# Tuning a nanobody against an AlpA family regulator

The target is an AlpA family transcriptional regulator from Desulfovibrionaceae.

Target sequence: MPTKKSNDSSGADLKILHQTLPPIIARKDVQLYLGGLISSGYLANLDSQGRGPKSIKSGRRVAYLRGDLITWLESWLQG

Starting nanobody, numbered sequentially like the target: QVQLVESGGGLVQAGGTLKLSCAASGSISSFLLMAWYRQAPGKQRELVASIIFNKYIYYADSVKGRFTISKDNAENTLYLRMNSLKPEDTAVYYCKASARYGYGAKVYWGQGTQVTVSS

The predicted pose of the binder on its target:
């Protein structure tokens, strides 16, 4: 059985993001911080399916705490 | 389906230089993450360097200032230039990529290339 997680070090891959992302990231801005590869529409779709990062909602605005976004990315990038 | 093939390993004396290549069978400009890992005999595979979201670069402390990760999107190739090699850099070096796959990502690994640094 392949051990895909213990040898991957995905958390170490993303530690640089703690130094470069703002403490709170509006969903509308997430694409700018993630190299254009993950859009706000994509995250909204994932949220509607219960598969997105933990979010903060105020009215119609959605944002992510930096730590929650990175935690989600760590799992999501592993497949 | 993505295939990754490493090359450029070999035997080199301490203080020497090697450049590893990882050729991808598809476009690498859209990859979420590309990275080099290494595994020495009897040890766990460890991260050496990575490029995340085409813009954030990470290096392990043990290689900072000596190794440089880069990629060439036109050649669909990831590189690792290794300077000032030490015997402790001896390992099999593996290429890793993470690409979009539906609502998630899929991870690909190469077969590895051996780097041996003699004292």

All structures and outcomes here are a model's predictions, plausible but unverified by experiment.

## Round 1: K55R and Y56W

K55R and Y56W, both in CDR2, were predicted to weaken binding. Arginine gained a hydrogen bond to the target's L32 backbone. Tryptophan kept tyrosine's bond to the target's Y33 backbone but traded packing on Y33 for I16, while binder F53 lost touch with target I38. The larger residues may have displaced the loop, and neither was kept.

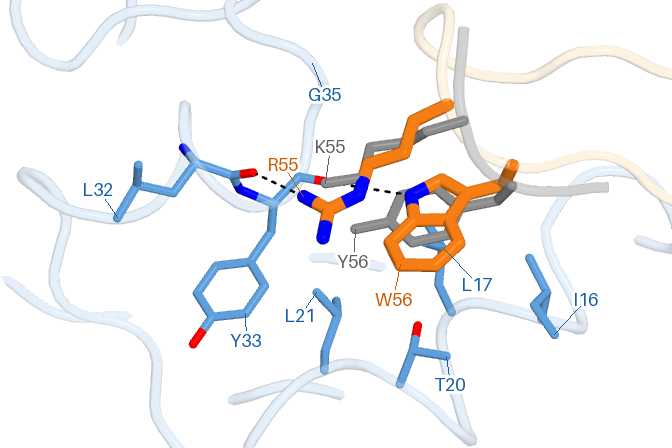
Y56W and K55R near target I16, L17, T20, L32 and Y33, with old side chains gray, new ones orange and target residues blue. Only one of the repeated predictions is pictured each time, with dashes for its possible hydrogen bonds; only those that persist from model to model count as bonds in the text.

## Round 2: S98N and K106R

The calculation favored S98N and K106R in CDR3, making this pair the new baseline. Asparagine preserved serine's hydrogen bond to the target's L77 backbone and added packing against that residue. Binder A105 also gained a backbone bond to target G79. Position 106 had no lasting contact either way, so N98 seemed the likelier contributor.

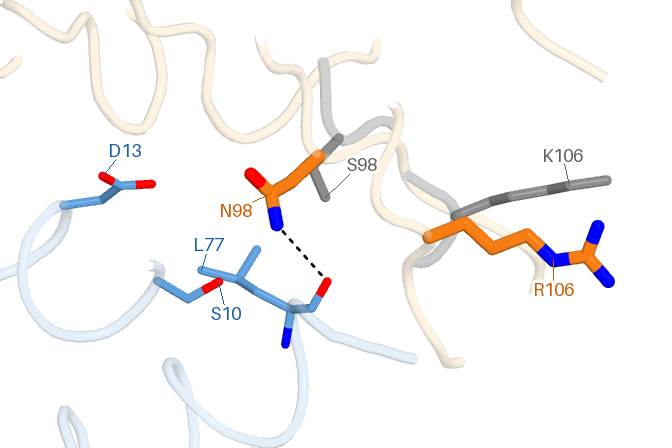
S98N and K106R with target S10, D13 and L77.

## Round 3: F31E and I52R

Combining F31E in CDR1 with I52R in CDR2 was expected to reduce affinity sharply. The model could not place this variant reliably, and it was dropped. Binder F31 had grazed target L37 and I52 had rested on target L14, so both substitutions put charge beside hydrophobic surface, a plausible cost.

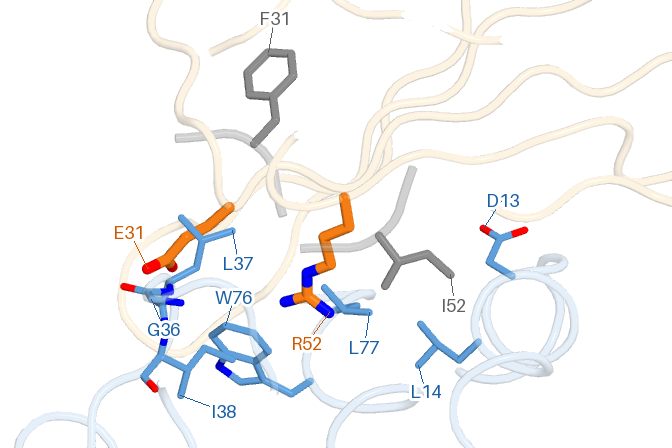
I52R and F31E overlaid on the baseline pose, near target D13, L14 and L37.

## Round 4: I52V and G104N

I52V in CDR2 and G104N in CDR3 were predicted to boost binding, and both were carried forward. The smaller, still hydrophobic valine packed on target L17 instead of L14. Asparagine hydrogen-bonded to target R51, where glycine had only skimmed Y42 and W76. Binder L32 also reached target I38, and binder S50 bonded to the target's D13 backbone, suggesting a better overall fit.

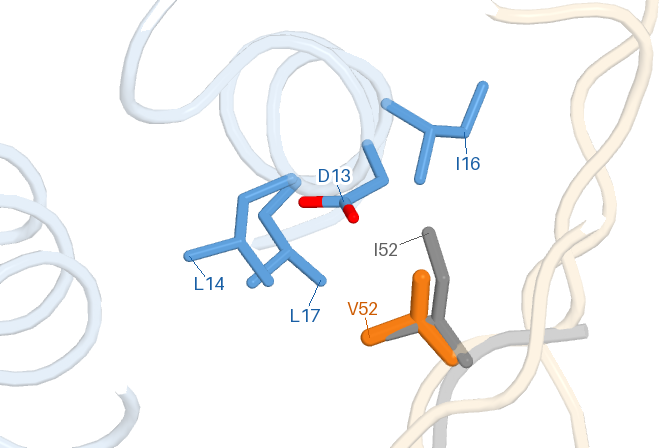
I52V among target D13, L14, I16 and L17.

## Round 5: N98S and V107P

The CDR3 pair N98S and V107P was predicted to destabilize the complex severely and was set aside. Serine lost the bond to the target's L77 backbone, and binder R100 and G102 lost their contacts with target Y42. Proline still packed on target Q78, as valine had, but its rigid backbone may have distorted the loop.

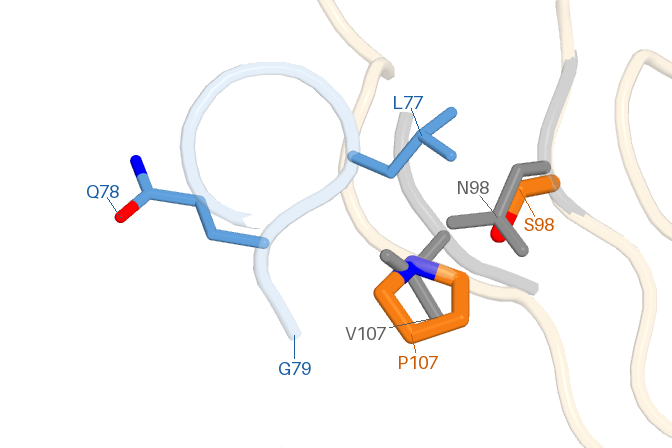
V107P and N98S beside target L77, Q78 and G79.

## Round 6: N54G and Y101E

N54G in CDR2 and Y101E in CDR3 were disfavored by the calculation, leaving the baseline in place. Binder N54 had only brushed target L37, and neither new residue made a persistent contact. The contacts offered little explanation, though glycine may have loosened CDR2.

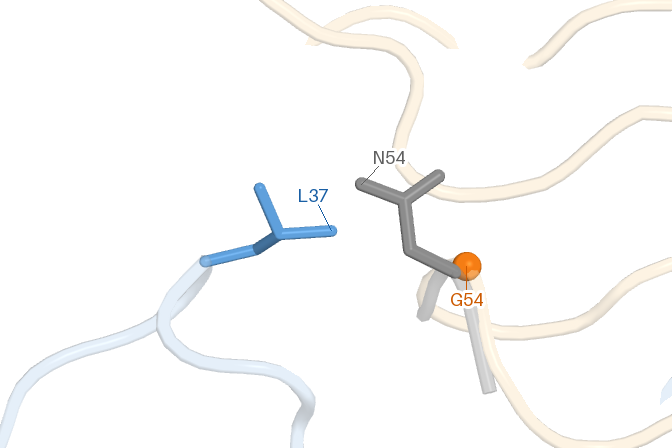
N54G next to target L37.

## Round 7: N104T and R106K

With N104T and R106K in CDR3, predicted affinity was essentially unchanged, so the baseline stayed. Threonine gave up the hydrogen bond to target R51, suggesting that bond mattered little. Lysine, like arginine, only grazed target L77.

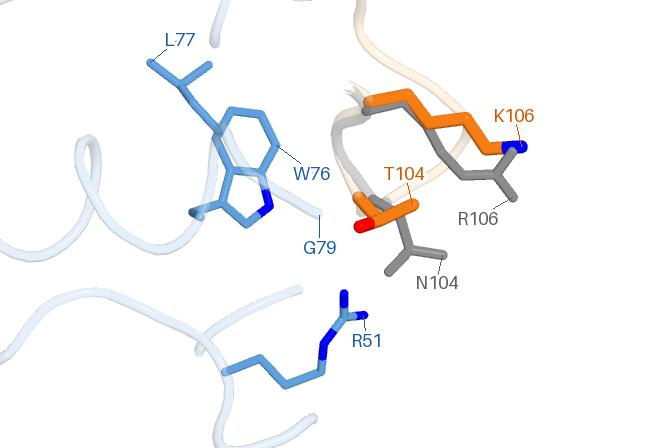
N104T and R106K near target R51, W76, L77 and G79.

## Round 8: K55I and Y101E

K55I in CDR2 and Y101E in CDR3 left predicted binding about level and were not adopted. Isoleucine exchanged lysine's bond to the target's L32 backbone for packing on G35, while position 101 stayed clear of the target. The apparent tolerance of Y101E pointed to N54G as the problem in round 6.

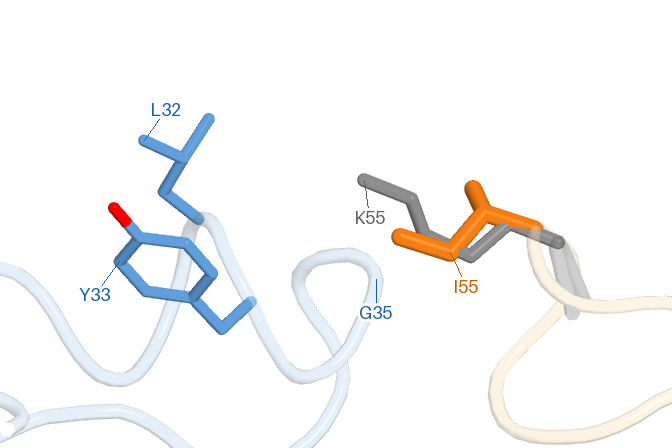
K55I with target L32, Y33 and G35.

## Round 9: S50Y and Y58R

S50Y and Y58R in CDR2 were expected to enhance affinity, and the variant became the baseline. Tyrosine retained serine's bond to the target's D13 backbone while laying its ring against A12 and I16. Arginine replaced the old contacts with target K15 by a salt bridge to the acidic D13. Binder Y37 shifted its hydrogen bonding from target D13 to the S10 backbone, and V52 settled onto target L14.

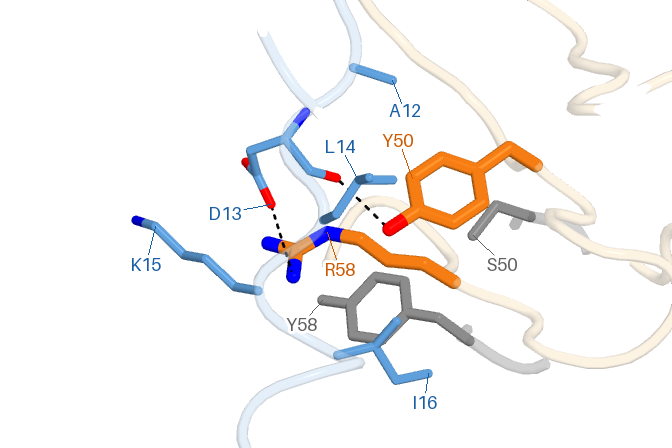
S50Y and Y58R along target A12 to I16.

## Round 10: N54Y and N104W

Introducing N54Y in CDR2 and N104W in CDR3 was predicted to diminish binding, and both were discarded. Tyrosine packed on target G35 and L37, which asparagine had scarcely reached. Tryptophan leaned on target R51 in place of a hydrogen bond. The added packing did not explain the result, though either ring may have been too bulky.

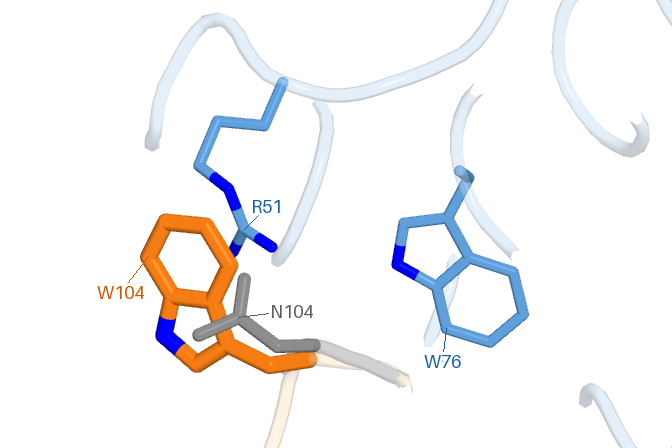
N104W beside target R51 and W76.

## Round 11: F53A and N98H

The calculation strongly disfavored F53A in CDR2 with N98H in CDR3, so the baseline stood. Phenylalanine had packed against target L34, I38 and L73, whereas alanine reached only L34. Histidine maintained the bond to the target's L77 backbone, making the vacated hydrophobic patch the more likely cause.

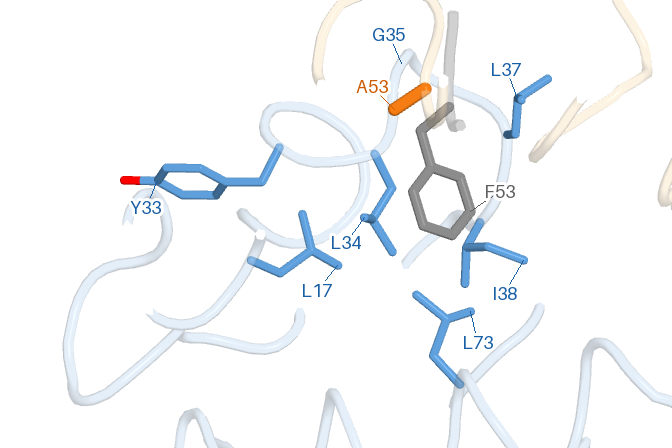
F53A with target L34, L37, I38 and L73.

## Round 12: R58Y and N104T

R58Y in CDR2 and N104T in CDR3 made no clear difference to predicted affinity and were not retained. Both the salt bridge to target D13 and the hydrogen bond to target R51 disappeared. Their apparent dispensability suggested that Y50 had driven the gain in round 9, and perhaps V52 the gain in round 4.

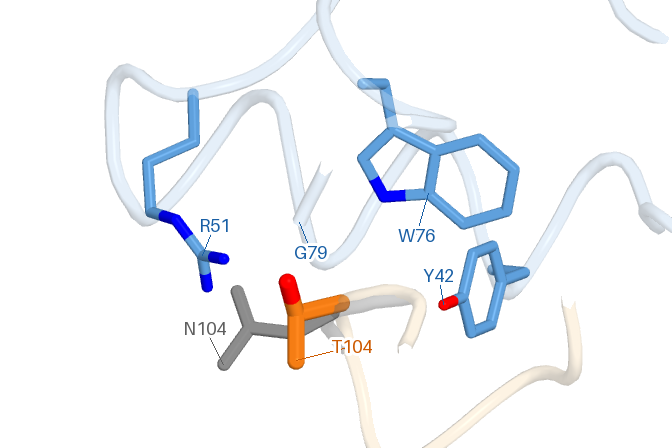
N104T near target Y42, R51, W76 and G79.

## Round 13: K55I and A105L

Pairing K55I in CDR2 with A105L in CDR3 was predicted to weaken binding greatly, and the pair was rejected. Leucine touched target W76 and L77, as alanine had, but binder Y103 lost its backbone bond to W76 and V107 left target Q78. Isoleucine again gave up the bond to target L32, but had been tolerated in round 8, so leucine probably crowded a snug site.

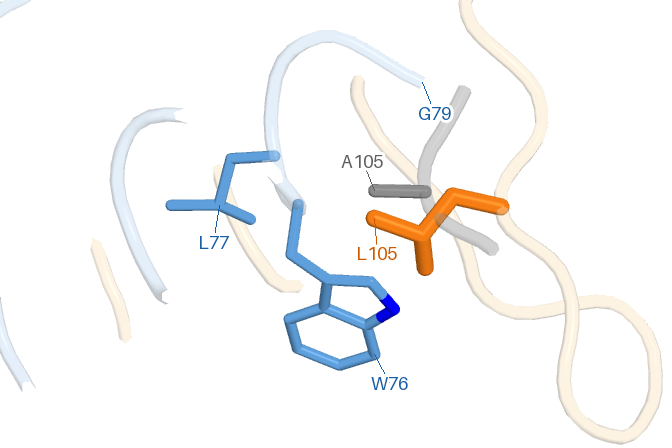
A105L against target W76, L77 and G79.

## Round 14: F31Y and K96G

A large drop in affinity was expected from F31Y in CDR1 with K96G in CDR3, and neither was kept. No dependable binding arrangement emerged. Binder F31 had only marginal contact with target L37, while K96 had bonded to the target's S10 backbone. Removing that anchor may have been the bigger disruption.

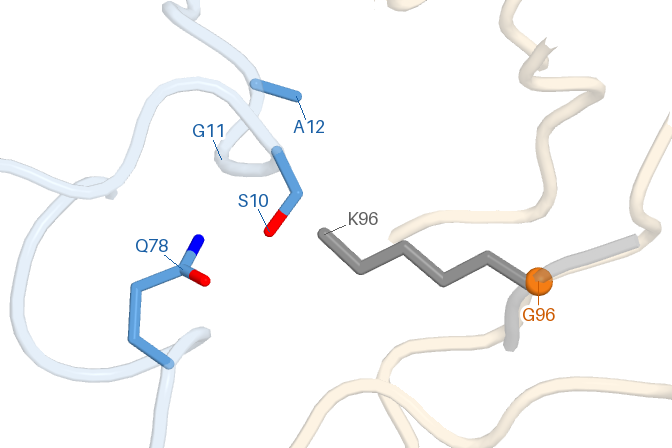
K96G overlaid on the baseline pose, near target S10, G11, A12 and Q78.

## Round 15: Y50S and K55I

Y50S and K55I in CDR2 were predicted to destabilize the complex, so the baseline held. Serine lost tyrosine's packing on target A12 and I16 and its bond to the D13 backbone, and binder Y37 came away from target S10. Isoleucine made only glancing contacts, but its earlier tolerance implicated the missing ring.

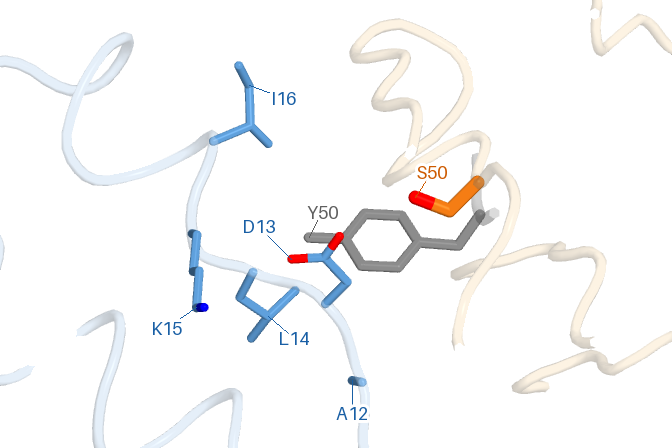
Y50S along target A12 to I16.

## Round 16: Y50W and Y103T

Y50W in CDR2 and Y103T in CDR3 were predicted to diminish binding drastically. The model found no convincing placement, and both were dropped. Binder Y103 had packed on target Y42, N45 and L46 and hydrogen-bonded to N45, a reach threonine probably could not match. Tryptophan may also have fitted poorly against target A12 and I16.

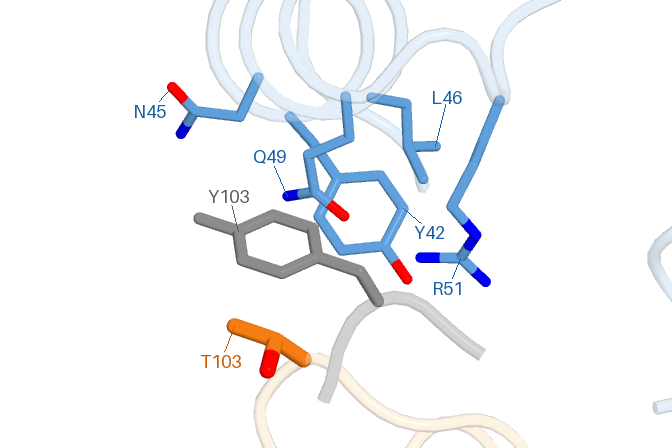
Y103T overlaid on the baseline pose, with target Y42, N45, L46, Q49 and R51.

## Round 17: K96S and Y103Q

The CDR3 substitutions K96S and Y103Q were heavily disfavored by the calculation and were not adopted. The position of the nanobody was again uncertain. Serine was probably too short to reach target S10, and glutamine offered no ring for target Y42 and L46, though their effects could not be separated.

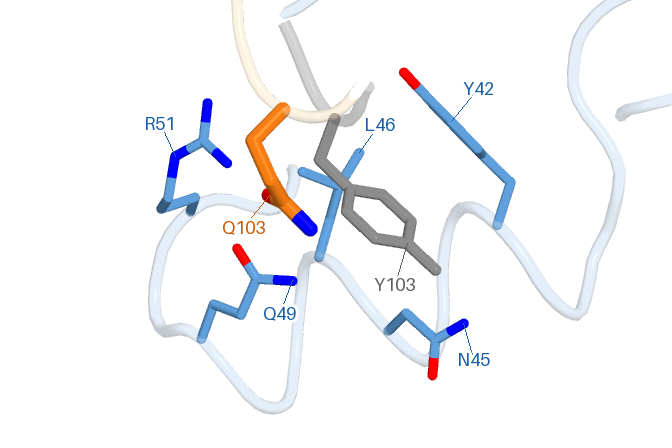
Y103Q overlaid on the baseline pose, with target Y42, N45, L46, Q49 and R51.

## What this target wants from a binder

The best design came from round 9 and carried S50Y, I52V, Y58R, S98N, G104N and K106R. It had a confidently modelled interface and was predicted to bind far more strongly than the starting nanobody.

Its sequence: QVQLVESGGGLVQAGGTLKLSCAASGSISSFLLMAWYRQAPGKQRELVAYIVFNKYIRYADSVKGRFTISKDNAENTLYLRMNSLKPEDTAVYYCKANARYGYNARVYWGQGTQVTVSS

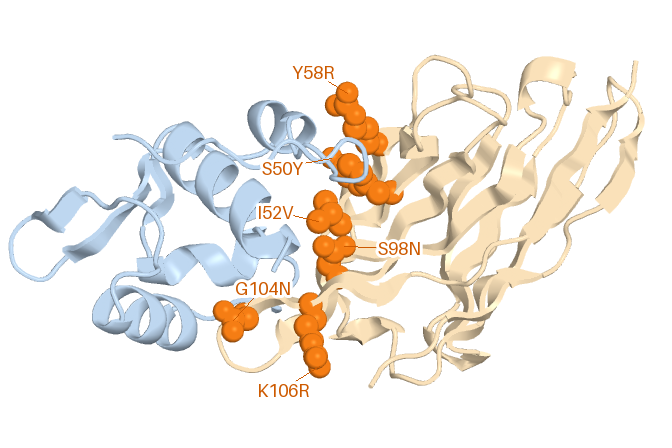
The final complex, with the target pale blue, the binder pale orange and side chains that differ from the start as orange spheres.

The predictions favored hydrophobic coverage at the core: binder L32 on target L37, I38, W76 and L77, and binder F53 on target L34, I38 and L73. Nearby, they favored binder Y50 against target A12 and I16, a compact V52 against L14, and Y56 against L17 and T20.

In CDR3, the preferred combination had K96 and N98 bonding to the target backbone at S10 and L77, R100 and the aromatic Y103 around target Y42, a small A105 against W76 and L77, and V107 on Q78. Binder positions 55, 58, 101, 104 and 106 tolerated some change.

Because substitutions came in pairs, individual blame remained an inference. Still, the predictions argued against charge at binder positions 31 and 52, shrinking Y50, F53, K96 or Y103, enlarging A105, and proline at 107.